# Editing a nanobody against a bacterial heme-binding protein

The target is a bacterial heme-binding protein: MMISLDLAKQLTSIAIKQAEQQEFNICVSVVDLAGLLVHFQRMDDAPLGAIDVAVKKARTAALFQTNSAELGTMAKPGGAIYTLEATNGGLISFGGGVMIRNEQGKVIGAIGVAGATLEADEAIAQFAVQQ

The starting nanobody, numbered sequentially along its chain: QVQLQESGGGLVQPGGSLRLSCTASESINNLYLMGWYRQISGKERELVARISIDSGRTDYSDSVKGRFTITRDNTKNTVYLQMNSLKRGDTAVYYCNAKKTFLFKDYEIWGQGTQVTVSS

Co-folded model of the target and the binder:
Amino acid sequence: MMISLDLAKQLTSIAIKQAEQQEFNICVSVVDLAGLLVHFQRMDDAPLGAIDVAVKKARTAALFQTNSAELGTMAKPGGAIYTLEATNGGLISFGGGVMIRNEQGKVIGAIGVAGATLEADEAIAQFAVQQ
Amino acid sequence: QVQLQESGGGLVQPGGSLRLSCTASESINNLYLMGWYRQISGKERELVARISIDSGRTDYSDSVKGRFTITRDNTKNTVYLQMNSLKRGDTAVYYCNAKKTFLFKDYEIWGQGTQVTVSS
């Protein structure tokens, strides 16, 4: 089951609005279950490094069906899967990548937010999927 | 491993109220569904109420609609069951339940249960 473009645009718009209200400049990506990009938006003043990070956060959550913050608890230095980030062409194992689910609870894709603080990236992503 | 801790059970008279709490050992944003089941003595465990963590949609069994309310507080990693207008038939062990997907596996997690007794 694949996330629609319409839903991806909707989630991205919610995330951008949250970032604007908090005076952050972010990149937001939405990917399908295969980690393939469905929709991406970059705010004009977003840090350029956030482009790749937002995409990888979403891809990580989709490819592992686990929010990137949760993977980070095991992928920190000394953790059992510390090397995970070096796989799949590069992954991001810290907050801001969140699974998107349908009404049946099945994962249909993921959203990635980058360019604010670590905590704000995660909170914006969570807010978006909970609307 | 996610752990669920229930609290708030006890003895109450018919018509009374209780509020059950279920606190998760990690962020409930990592869960997609939480809820309450109960086991009335001599019967199988049955759904009471559940809430989708993402959408906030709730689902109630017919026997509790209008009397029980499930809510969530993501900042406290807690789900509540407000039980009003309690009846003797509500006497049961109440179990918190949660579901998550982690590393391609779906997990169902149960608390150890809390006793609710409705008796004069």

All structures and binding effects here are predicted from modelled interfaces, and none is measured.

## CDR1 and its neighbours

Trial 1 makes N29D and N30S in CDR1. Binder N29 rests against target Q126 and hydrogen-bonds to Q130, while binder N30 touches target E70. Checked in silico, the pair looks like a downgrade from the parent, the best design so far. The variant cannot be placed reliably, so its contacts offer no explanation, and both edits are dropped.

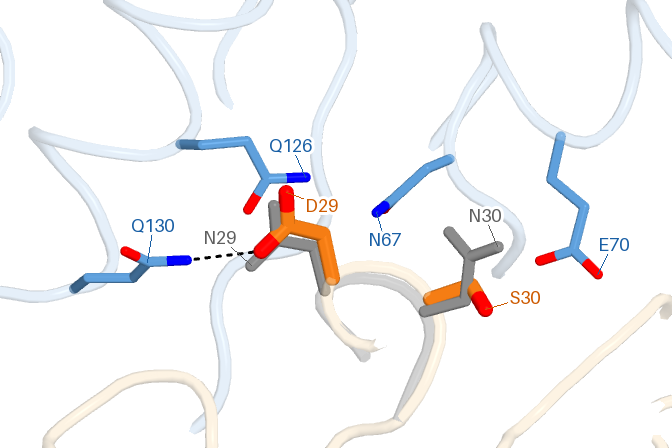
N29D and N30S beside target N67, E70, Q126 and Q130, with old side chains gray, new ones orange and target residues blue. Dashes in these pictures mark polar contacts in a single prediction; the text follows the consensus of the predictions, so the two can differ.

Trial 2 makes Y32Q, replacing a CDR1 ring that lies against target R101. Swapping in glutamine is predicted to leave a weaker binder, so tyrosine stays. No dependable structure emerges, but a flat ring may support the arginine better than a flexible amide does.

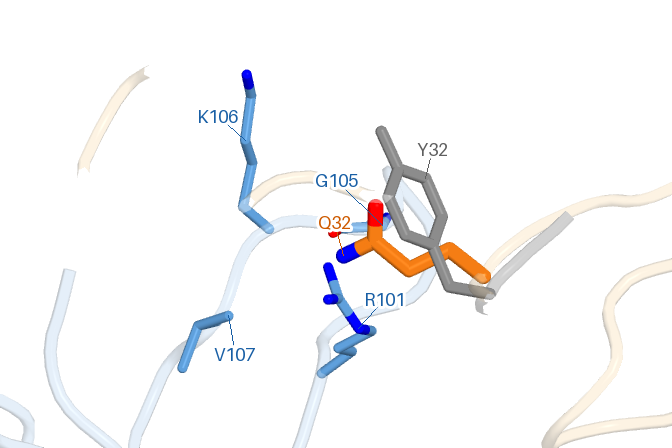
Y32Q, overlaid on the parent's pose, with target R101, G105, K106 and V107.

Trial 3 combines N30K with D54I in CDR2. Binder N30 contacts target E70, and binder D54 only grazes target R101, V129 and Q130. When these edits enter the parent, predicted binding is weakened, and neither is kept. Lysine could in principle pair with the glutamate, but the variant's placement is uncertain and the two effects cannot be separated.

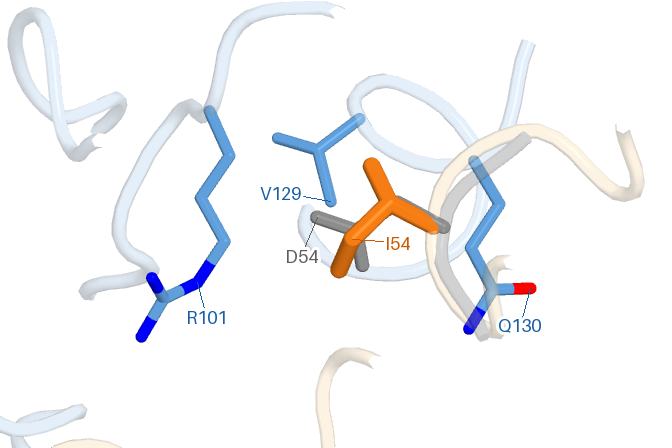
D54I with target R101, V129 and Q130.

Trial 4 makes E26N in CDR1, where binder E26 sits near the like charge of target E70. In summary, the computed change is neutral, and the parent stands. Binder N26 has no steady contact. Binder N30 and N74 gain hydrogen bonds to target N67 and Q130, respectively, while binder L103 loses its backbone bond with target F64. These shifts may offset one another, or the repulsion may simply cost little.

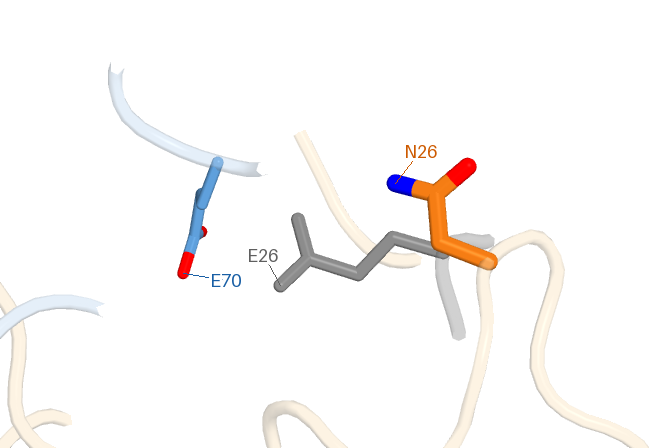
E26N with target E70.

## CDR2 and the strand around target R101

Trial 5 makes D54Q, at the aspartate that brushes target R101, V129 and Q130. Introduce glutamine and the result is a large improvement in predicted binding, making this variant the parent. Binder Q54 hydrogen-bonds to the backbone of target M99 and R101 and nestles against R101 and V129. Glutamine is longer than aspartate and can donate as well as accept hydrogen bonds, which probably lets it engage the strand. The gain comes even though binder L103 loses its backbone bond with target F64.

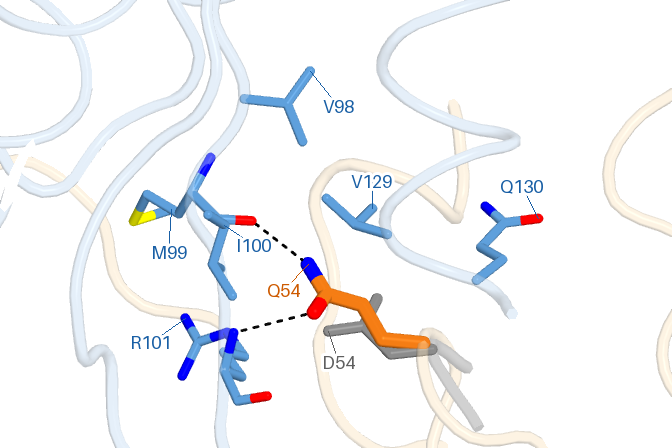
D54Q with target V98, M99, I100, R101, V129 and Q130.

Trial 6 makes N29S and Q54D. In this parent, binder N29 touches target Q126, hydrogen-bonds to Q130 and has a backbone hydrogen bond to N67, while binder Q54 holds the strand. Checked in silico, the pair looks like a major downgrade and is discarded. The model settles on no clear arrangement. Undoing the glutamine could account for the loss, so the effect of serine remains unknown.

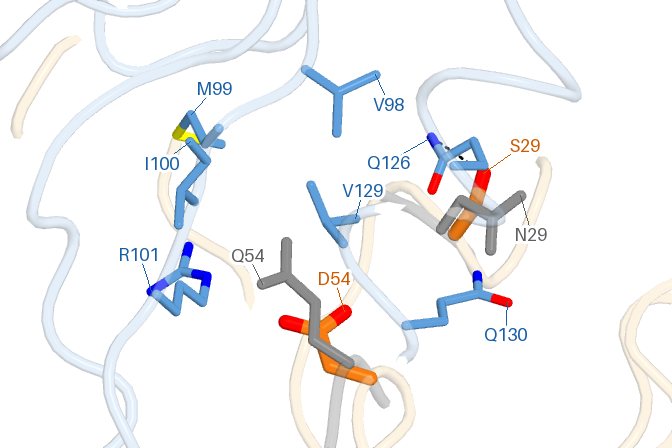
Q54D and N29S with target V98 to R101, Q126, V129 and Q130.

Trial 7 makes Y32F, removing the hydroxyl from the ring beside target R101. Swapping in phenylalanine is expected to leave an about equally good binder, and the parent keeps tyrosine. Binder F32 still leans on the arginine. Together with the glutamine of trial 2, this suggests that the ring matters and the hydroxyl adds little.

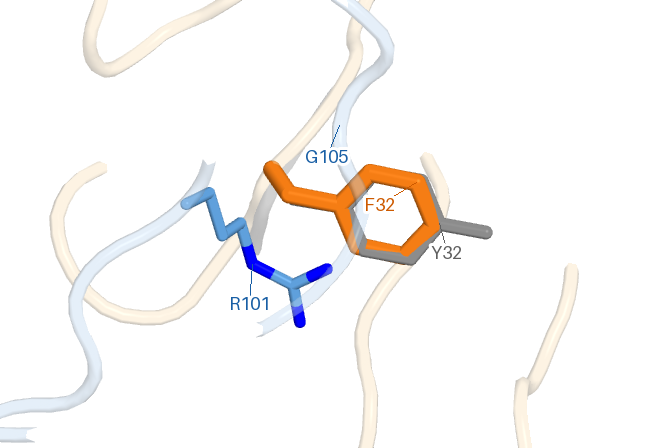
Y32F with target R101 and G105.

## CDR3 and the surface around target E70

Trial 8 makes F102P in CDR3, where the phenylalanine covers target T66, E70 and M74. When proline enters the parent, predicted binding is greatly weakened, and the edit is rejected. There is no trustworthy structure to inspect. Proline removes the broad aromatic surface and restricts the backbone, and either change could disturb the loop's fit.

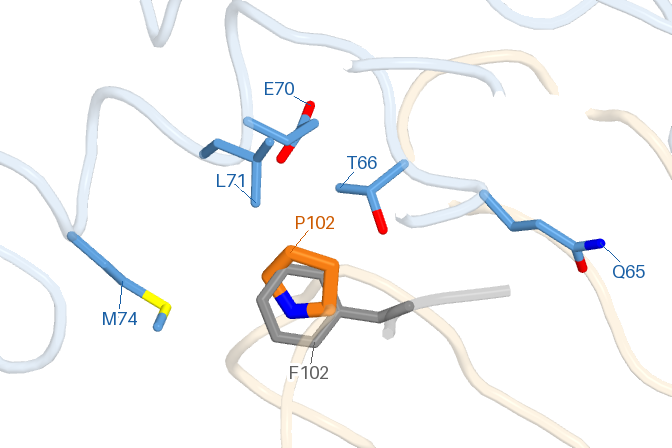
F102P with target Q65, T66, E70, L71 and M74.

Trial 9 pairs R57H in CDR2 with L103T in CDR3. Binder R57 forms a salt bridge with target E103; binder L103 lies against target F64 and makes a backbone hydrogen bond to T66. The computed verdict is a large setback, leaving the parent unchanged. The new contacts are unresolved. Histidine is mostly uncharged and threonine offers less nonpolar surface than leucine, so either edit might contribute.

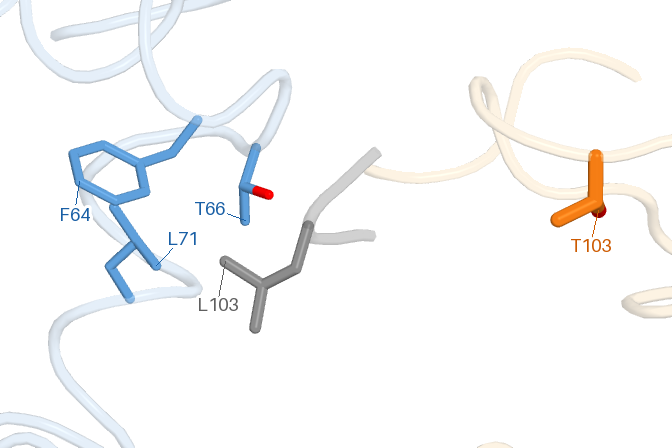
L103T, overlaid on the parent's pose, with target F64, T66 and L71.

Trial 10 makes Y32D and F102T, replacing the ring against target R101 and the ring over target T66, E70 and M74. Introduce both and what follows is a steep decline in predicted binding, so neither is retained. The complex cannot be modelled with confidence. The result fits the apparent preference for rings in trials 2 and 8, though it cannot divide the cost between them.

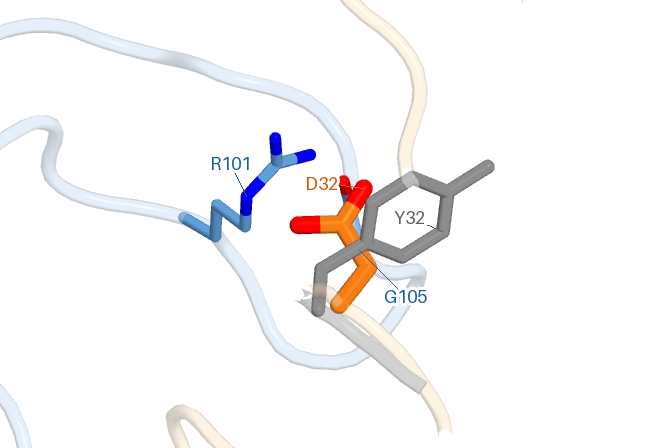
Y32D, overlaid on the parent's pose, with target R101 and G105.

Trial 11 makes N30D and K100I. Both binder residues meet target E70, the asparagine through close contact and the lysine through a salt bridge. Checked in silico, this looks like a severe downgrade, and the parent stands. Binder D30 hydrogen-bonds to target N67 but lies near the acidic E70 and E122, while binder I100 finds no steady partner. Adding a negative charge and removing a positive one probably suits this acidic patch poorly.

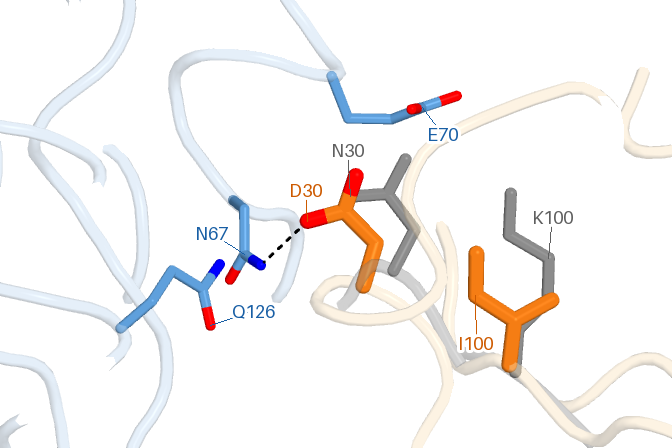
N30D and K100I with target N67, E70 and Q126.

## Binder position 52 and the target surface from L63 to L71

Trial 12 makes S52L in CDR2 and L103M in CDR3. Binder S52 has no steady contact, and binder L103 meets target F64 and T66. Swapping in the pair is predicted to give a stronger binder, which becomes the parent. Binder L52 touches target Q104. Binder M103 keeps the leucine's contacts, reaches target L71 and restores the backbone bond with target F64. Binder F102 also reaches target L71, while binder T101 loses its hydrogen bond to target R101. Fuller nonpolar packing is a plausible cause, but neither edit is tested alone.

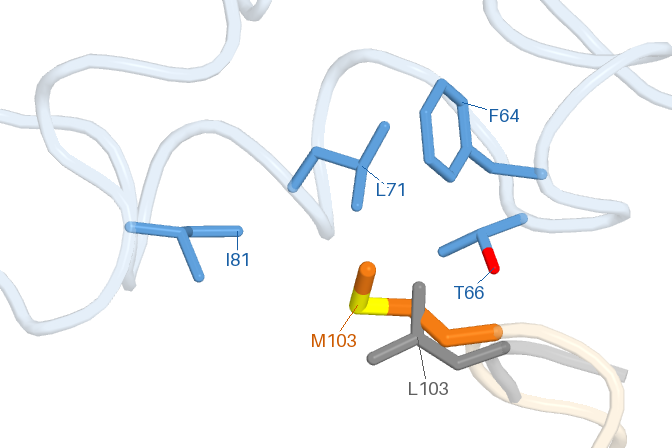
L103M with target F64, T66, L71 and I81.

Trial 13 makes L52S and Q54D. Binder L52 rests on target Q104, and binder Q54 engages target M99, R101 and V129. When both edits enter the parent, modelled binding is sharply weakened, so they are dropped. Binder S52 has no lasting contact, and binder D54 merely skims the target. Binder F102 and M103 lose target L71, although binder T101 regains its bond to target R101. Given trial 5, losing the glutamine's bonds to the strand probably explains much of the decline.

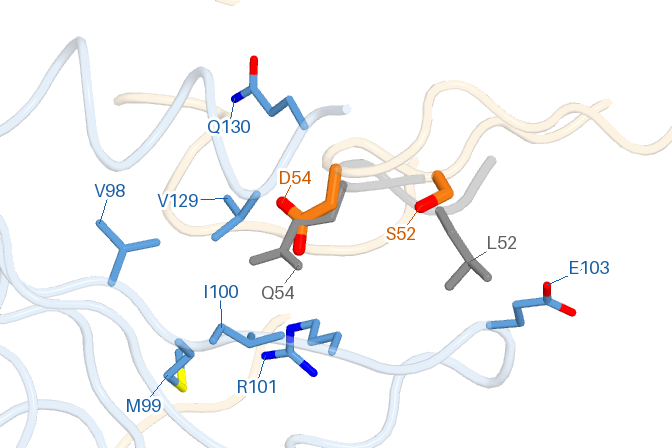
Q54D and L52S with target V98 to R101, E103, V129 and Q130.

Trial 14 makes N30F and L31F in CDR1. Binder N30 touches target E70, whereas binder L31 has no steady contact. In summary, the prediction is an improvement, and both edits pass into the new parent. Binder F30 spreads across target A69 and E70, while binder F31 still has no consistent partner. The broader contact with the helix may explain the gain, though an effect of binder F31 on loop shape cannot be excluded.

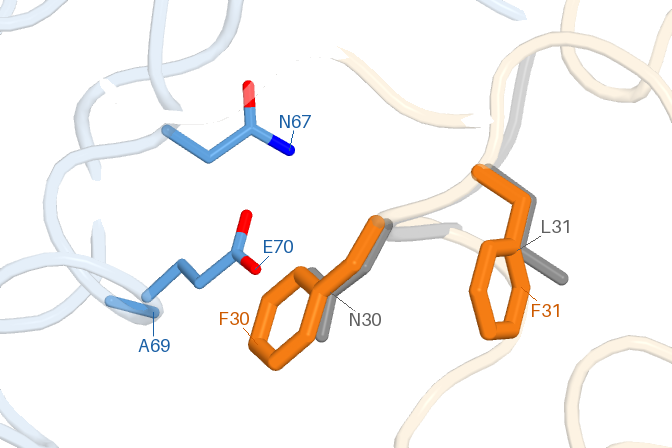
N30F and L31F with target N67, A69 and E70.

Trial 15 makes L52S and F104I. In this parent, binder L52 only brushes target E103, Q104 and G105, while binder F104 in CDR3 covers target L63, F64 and Q65. Introduce the pair and the result is a large decline in predicted binding, so neither is kept. Binder S52 makes no steady contact. Binder I104 forms a backbone bond with target F64, but its packing is limited to Q65. Binder M103 loses target L71, and binder T101 recovers its bond to target R101. Reduced CDR3 packing is a likely cause, although the serine may share responsibility.

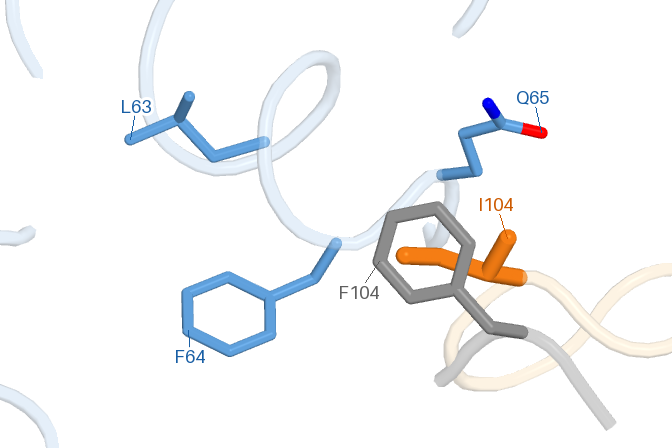
F104I with target L63, F64 and Q65.

## The whole interface

The best design comes from trial 14 and carries N30F, L31F, S52L, D54Q and L103M. It is predicted to bind far better than the start, and its interface is modelled with confidence.

Its sequence is: QVQLQESGGGLVQPGGSLRLSCTASESINFFYLMGWYRQISGKERELVARILIQSGRTDYSDSVKGRFTITRDNTKNTVYLQMNSLKRGDTAVYYCNAKKTFMFKDYEIWGQGTQVTVSS

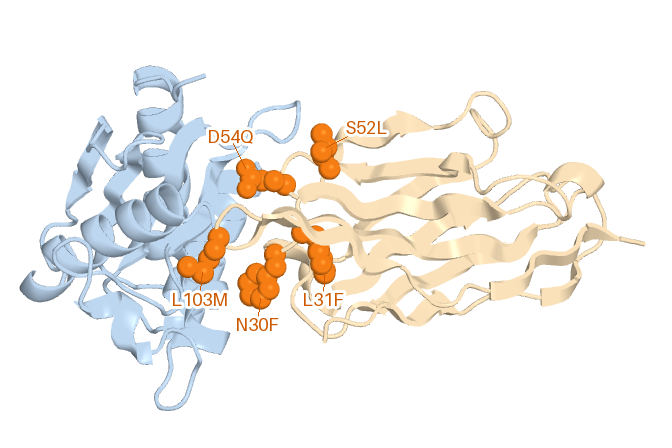
The final complex, with the target pale blue, the binder pale orange and side chains that differ from the start as orange spheres.

The predictions most clearly favor glutamine at binder position 54, where its amide can reach the backbone of target M99 and R101. It is the only gain traced to a single edit. They also favor an aromatic ring, tyrosine or phenylalanine, at binder position 32 against target R101.

Across the target surface from L63 to M74, the predictions favor large nonpolar side chains: binder F102, M103 and F104, with F30 alongside. Of these, only position 102 is tested alone. Binder M103 arrives with L52, and F30 with F31, so the evidence supports them as pairs. The best design also retains binder K100 for its salt bridge to target E70, and binder N29 for its contacts with target N67, Q126 and Q130.

The predictions argue against aspartate at binder position 54, a non-aromatic residue at 32 and proline at 102. With less certainty about individual edits, they also disfavor shrinking the nonpolar side chains of CDR3 or making the binder more negative at positions 30 and 100, beside target E70.